# Antibody Fv variants against a bacterial DUF4258 domain-containing protein

The target is a bacterial DUF4258 domain-containing protein.

Target sequence: MGPMSPQKEQNVIDIIRSCVSRKSIFWTYHVSMRMAERFVPRQIIFASLDTYEIIESYPDDKYLPSYLIRAEHEEVVFHILFALDRDNDAVRIITTYTPSSEKWEADGRTRRKS

Starting Fv, numbered sequentially along each chain: VH: QVQLQESGPGLVKPSETLSLTCTVSGFSVSDYYNHWVRQAPGKGLEWLGVINDEEDTYYNTPFTSRLTISVDTSKNQFSLKLSSVTAADTAVYYCARILVQVIPHWGQGTLVTVSS VL: EIVLTQSPDFQSVTPKEKVTITCRASQSVGNELHWYQQKPDQSPKLLIKHISTLRSGIPSRFSGSGSGTDFTLTINSLEAEDAATYYCQQARKLPWTFGQGTKLEIK

All structures and binding effects described here are predicted rather than measured.

## Round 1: heavy-chain aspartate 31 to asparagine and tyrosine 32 to valine

Heavy-chain Asp31 rests against target Gln43, while Tyr32 contacts target Pro41, Gln43 and Ile44 and hydrogen-bonds to His73. Carrying both mutations, the modelled complex appears less stable than the starting design, which remains the reference. Its geometry is uncertain, but valine probably lacks the reach to replace tyrosine and has no hydroxyl.

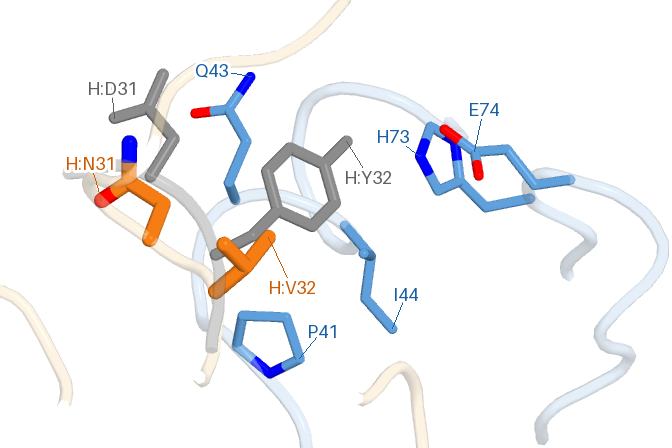
Heavy-chain tyrosine 32 to valine and aspartate 31 to asparagine (old side chains gray, new orange), with target Pro41, Gln43, Ile44 and His73 (blue). Here and below, any dashes link polar atoms that lie close in one sampled model; a bond that most other predictions lack is treated as absent in the text.

## Round 2: heavy-chain tyrosine 32 to leucine and arginine 97 to asparagine

Heavy-chain Tyr32 hydrogen-bonds to target His73, and Arg97, in CDR-H3, forms a salt bridge with target Glu74. The variant is predicted to bind far worse. No reliable structure emerges, although neither replacement has the chemistry to reproduce its predecessor's polar bond.

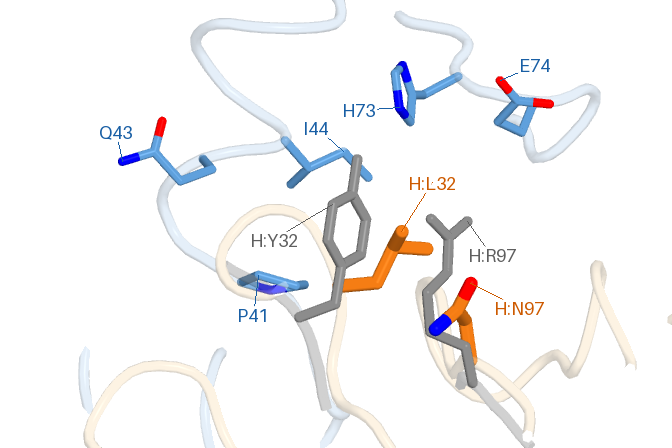
Heavy-chain tyrosine 32 to leucine and arginine 97 to asparagine, with target Ile44, His73 and Glu74.

## Round 3: heavy-chain leucine 99 to valine; light-chain glutamate 32 to leucine

Heavy-chain Leu99 contacts target His73, Glu74 and Val76; light-chain Glu32 grazes target Thr98. With these mutations, predicted binding gets far better, and the variant becomes the reference.

Val99 retains target His73 and Val76, and Leu32 settles against target Thr98. Heavy-chain Tyr32 and Val102 gain packing against target His73 and Val76 respectively, and heavy-chain Gln101 hydrogen-bonds to target Thr98. The smaller valine may let CDR-H3 seat more closely, while leucine can cover threonine's methyl group without burying a charge. Their contributions cannot be separated.

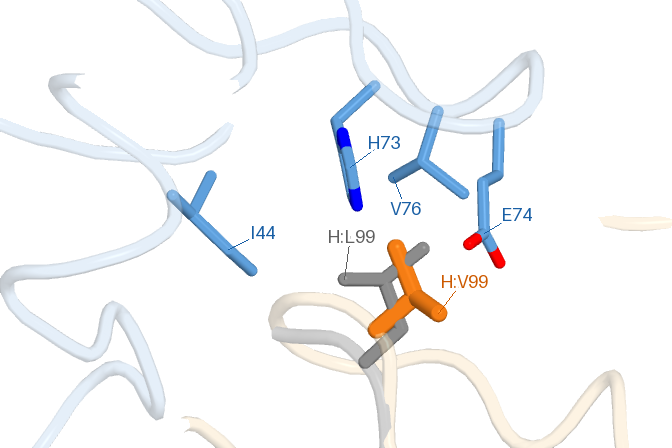
Heavy-chain leucine 99 to valine, with target His73, Glu74 and Val76.

## Round 4: heavy-chain aspartate 31 to serine and aspartate 53 to leucine

Heavy-chain Asp31 touches target Gln43; Asp53, in CDR-H2, contacts target Pro41 and hydrogen-bonds to the Arg42 backbone. In this variant, the interaction is expected to be essentially unaffected, and the reference stands. Both replacements preserve the packing. The Arg42 bond disappears, perhaps offset by a new backbone hydrogen bond between heavy-chain Val100 and target Phe39.

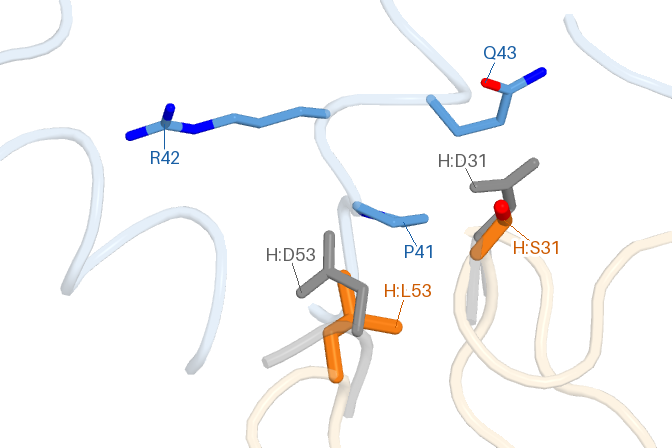
Heavy-chain aspartate 53 to leucine and aspartate 31 to serine, with target Pro41, Arg42 and Gln43.

## Round 5: heavy-chain asparagine 52 to leucine and valine 100 to proline; light-chain lysine 49 to arginine

Heavy-chain Asn52 has no consistent partner, whereas Val100 lies against target Val76 and Phe78. Light-chain Lys49, a framework residue, contacts target Val76 and forms a salt bridge with Glu75. When these mutations are introduced, the predicted complex is weaker.

Leu52 only brushes target Pro41, Pro100 shifts to target Val40 and Ile44, and Arg49 keeps a hydrogen bond to the target Glu75 backbone but loses the salt bridge. Either the shifted packing or the lost charge pairing could be responsible.

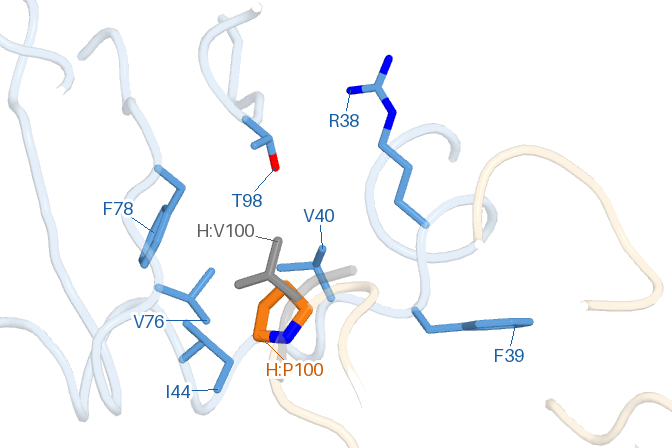
Heavy-chain valine 100 to proline, with target Val40, Ile44, Val76 and Phe78.

## Round 6: heavy-chain aspartate 31 to glycine, tyrosine 32 to arginine and isoleucine 98 to leucine

Heavy-chain Asp31 meets target Gln43, Tyr32 meets target Ile44 and His73, and Ile98 meets target Phe39. Carrying these mutations, the modelled complex appears far less stable than the reference. The antibody cannot be placed reliably, but a charged arginine plausibly suits the nonpolar Ile44 poorly.

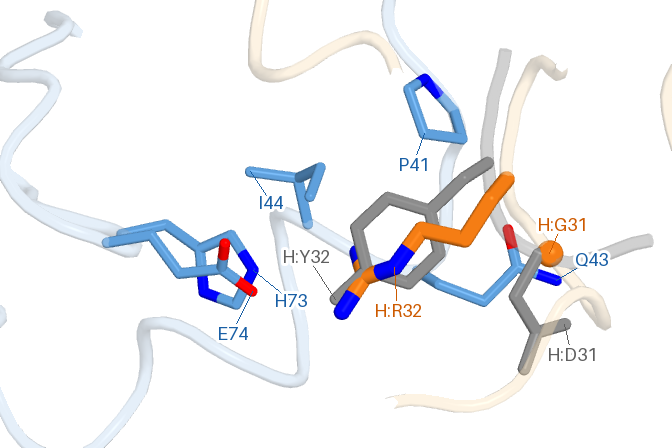
Heavy-chain tyrosine 32 to arginine and aspartate 31 to glycine, with target Gln43, Ile44 and His73.

## Round 7: heavy-chain aspartate 31 to asparagine and valine 100 to phenylalanine

Heavy-chain Asp31 touches target Gln43, and Val100 touches target Val76 and Phe78. The variant is predicted to bind far worse.

Asn31 keeps its contact, and Phe100 adds target Val40 and Tyr97. However, the hydrogen bonds from heavy-chain Asp53 and Gln101 to the target vanish. The ring may wedge the surfaces apart despite touching more residues.

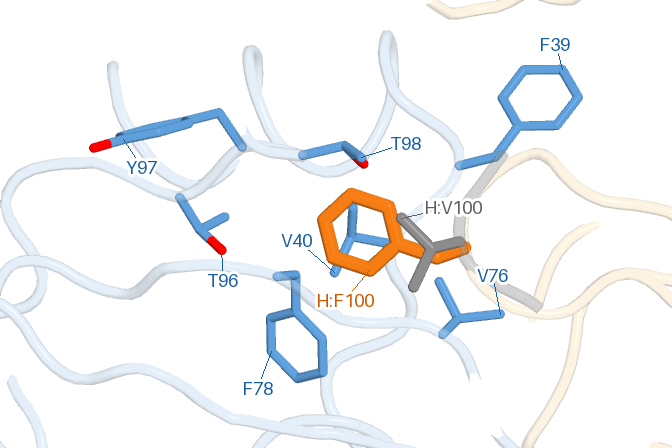
Heavy-chain valine 100 to phenylalanine, with target Val40, Val76, Phe78 and Tyr97.

## Round 8: heavy-chain aspartate 53 to threonine and arginine 97 to glutamate

Heavy-chain Asp53 engages target Pro41 and Arg42, and Arg97 pairs with target Glu74. With these mutations, predicted binding gets far worse. The new contacts are unresolved. Since position 53 accepts leucine in round 4, repulsion between Glu97 and target Glu74 is the likelier cause.

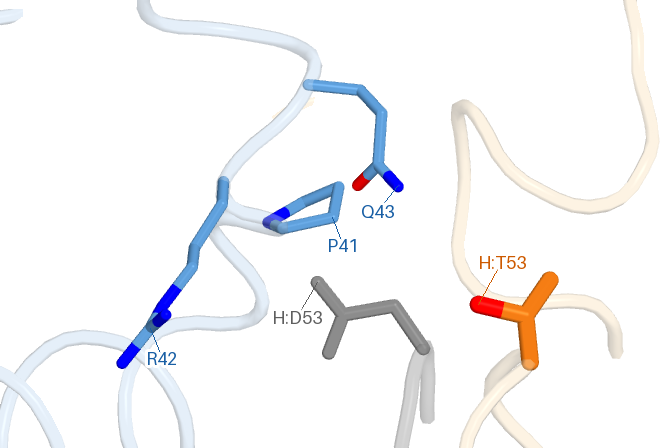
Heavy-chain aspartate 53 to threonine, with target Pro41, Arg42 and Gln43.

## Round 9: heavy-chain aspartate 53 to tyrosine and histidine 105 to asparagine

Heavy-chain Asp53 contacts target Pro41 and Arg42, while His105 hydrogen-bonds to target Glu74. In this variant, the interaction is expected to be disfavoured. Tyr53 retains only target Pro41, and the shorter Asn105 scarcely reaches Glu74. Losing the histidine's bond may explain the decline, though tyrosine's bulk could contribute.

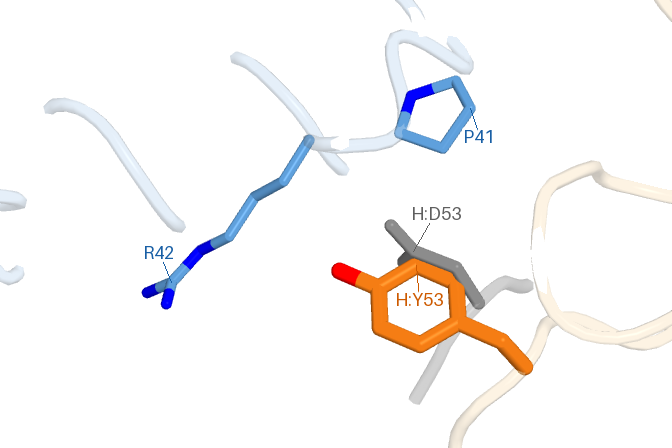
Heavy-chain aspartate 53 to tyrosine, with target Pro41 and Arg42.

## Round 10: heavy-chain aspartate 31 to phenylalanine and arginine 97 to histidine

Heavy-chain Asp31 adjoins target Gln43, and Arg97 balances the charge of target Glu74. When both mutations are introduced, the predicted complex is far weaker. Phe31 extends to target Ala47 and His73, but His97 makes no lasting contact. Histidine, shorter and mostly neutral, gives up a salt bridge that the added packing apparently cannot replace.

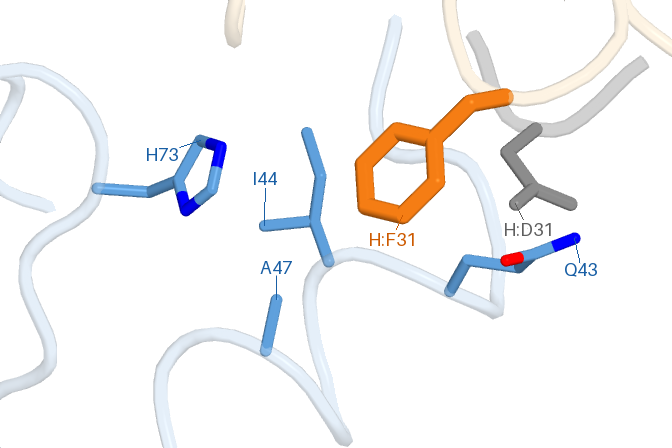
Heavy-chain aspartate 31 to phenylalanine, with target Gln43, Ala47 and His73.

## Round 11: heavy-chain valine 100 to glycine; light-chain leucine 32 to glutamine

Heavy-chain Val100 covers target Val76 and Phe78, and light-chain Leu32 covers target Thr98. Carrying these mutations, the modelled complex appears far less stable than the reference. Its arrangement is unclear, but both mutations remove nonpolar surface, and glycine may also loosen CDR-H3.

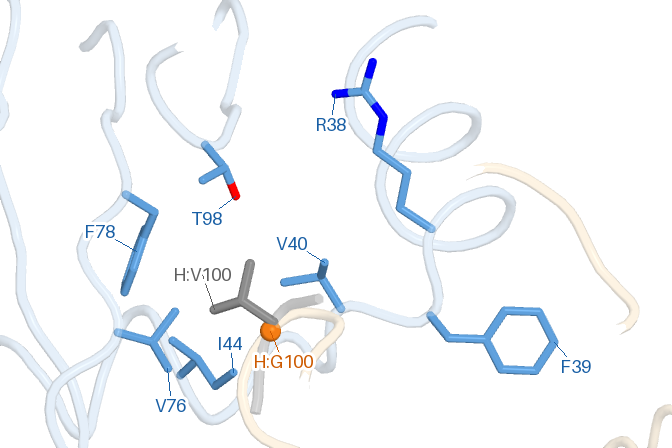
Heavy-chain valine 100 to glycine, with target Val40, Val76 and Phe78.

## Round 12: heavy-chain tyrosine 32 to phenylalanine and arginine 97 to serine; light-chain leucine 94 to aspartate

Heavy-chain Tyr32 and Arg97 bond to target His73 and Glu74 respectively; light-chain Leu94 leans on target Phe39. The variant is predicted to bind far worse. Without a dependable structure, the missing hydroxyl, the missing positive charge and a carboxylate beside Phe39 are all possible causes.

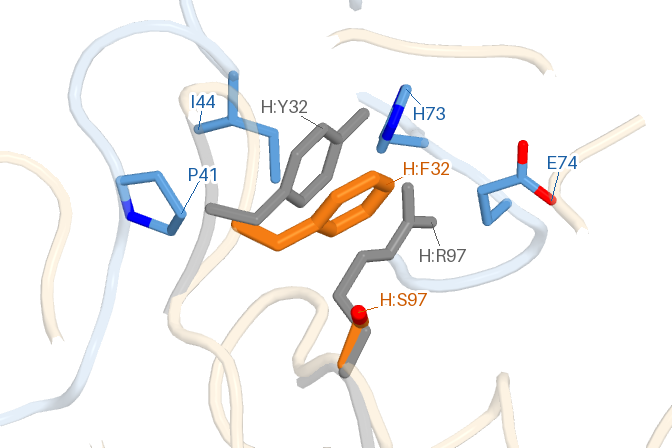
Heavy-chain tyrosine 32 to phenylalanine and arginine 97 to serine, with target His73 and Glu74.

## Round 13: heavy-chain tyrosine 33 to phenylalanine and valine 99 to lysine; light-chain isoleucine 51 to tyrosine

Heavy-chain Tyr33 contacts target Phe39 and Pro41, Val99 contacts target His73 and Val76, and light-chain Ile51 skims target Ser101. With these mutations, predicted binding gets far worse. No contacts can be assigned confidently, but a long, charged lysine may fit poorly in valine's place.

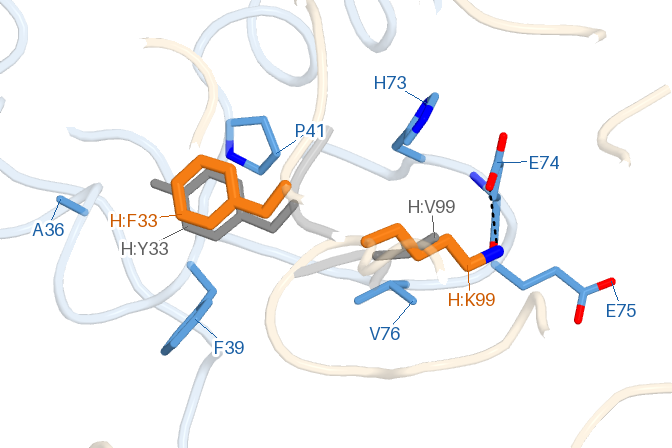
Heavy-chain tyrosine 33 to phenylalanine and valine 99 to lysine, with target Phe39, Pro41, His73 and Val76.

## Round 14: heavy-chain asparagine 34 to leucine and glutamine 101 to arginine; light-chain arginine 55 to histidine

Heavy-chain Asn34 has no regular target partner, while Gln101 contacts target Arg38 and Phe39 and hydrogen-bonds to Thr98. Light-chain Arg55 just reaches target Glu75. In this variant, the interaction is expected to be favoured, making it the reference.

Arg101 keeps target Phe39 and hydrogen-bonds to the Glu37 backbone, His55 hydrogen-bonds to target Glu75, and Leu34 remains unengaged. The new bonds may outweigh contacts lost by light-chain Lys49 and His50, but no single mutation can be credited.

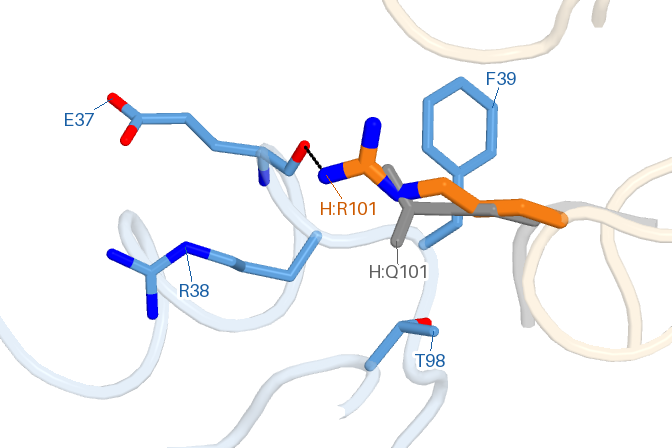
Heavy-chain glutamine 101 to arginine, with target Glu37, Arg38, Phe39 and Thr98.

## Round 15: light-chain histidine 55 to arginine and leucine 94 to tyrosine

Light-chain His55 hydrogen-bonds to target Glu75, and Leu94, in CDR-L3, touches target Phe39. When both mutations are introduced, the predicted complex is tighter, and the variant becomes the reference.

The restored Arg55 surrenders the hydrogen bond, while Tyr94 spans target Met35, Ala36 and Phe39. Heavy-chain Tyr33 gains target Arg38, although light-chain Trp96 leaves Phe39. Broader coverage of this nonpolar stretch by the tyrosine ring is a plausible reason, though its effect is not isolated.

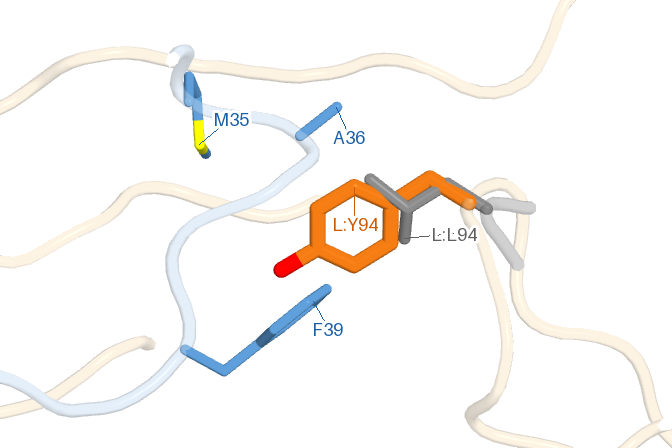
Light-chain leucine 94 to tyrosine, with target Met35, Ala36 and Phe39.

## The resulting design and the target's preferences

The round 15 variant is the best overall, with a confidently modelled interface and far better predicted binding than the start. It carries heavy-chain Leu34, Val99 and Arg101 and light-chain Leu32 and Tyr94.

Final sequence: VH: QVQLQESGPGLVKPSETLSLTCTVSGFSVSDYYLHWVRQAPGKGLEWLGVINDEEDTYYNTPFTSRLTISVDTSKNQFSLKLSSVTAADTAVYYCARIVVRVIPHWGQGTLVTVSS VL: EIVLTQSPDFQSVTPKEKVTITCRASQSVGNLLHWYQQKPDQSPKLLIKHISTLRSGIPSRFSGSGSGTDFTLTINSLEAEDAATYYCQQARKYPWTFGQGTKLEIK

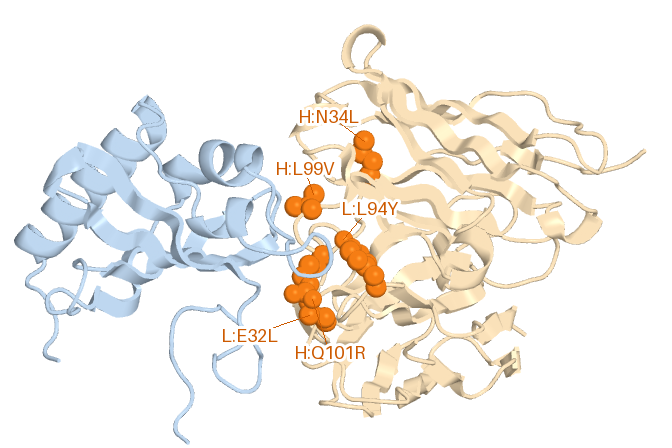
The whole final complex, with the target pale blue, the binder pale orange and side chains differing from the start as orange spheres.

The predictions favour polar anchors along target His73, Glu74 and Glu75: heavy-chain Tyr32 and His105 for hydrogen bonds, and heavy-chain Arg97 and light-chain Lys49 for salt bridges. The nonpolar surface around target Ile44, Val76 and Phe78 suits compact valines at heavy-chain 99 and 100. The target loop around Phe39 suits tyrosines at heavy-chain 33 and light-chain 94, alongside heavy-chain Arg101, while target Thr98 suits leucine at light-chain 32. Heavy-chain 31 and 53 tolerate at least serine and leucine respectively.

Although every mutation is tested in combination, the predictions argue against replacing heavy-chain Tyr32 or Arg97, placing lysine at heavy-chain 99, or putting glycine, proline or phenylalanine at heavy-chain 100.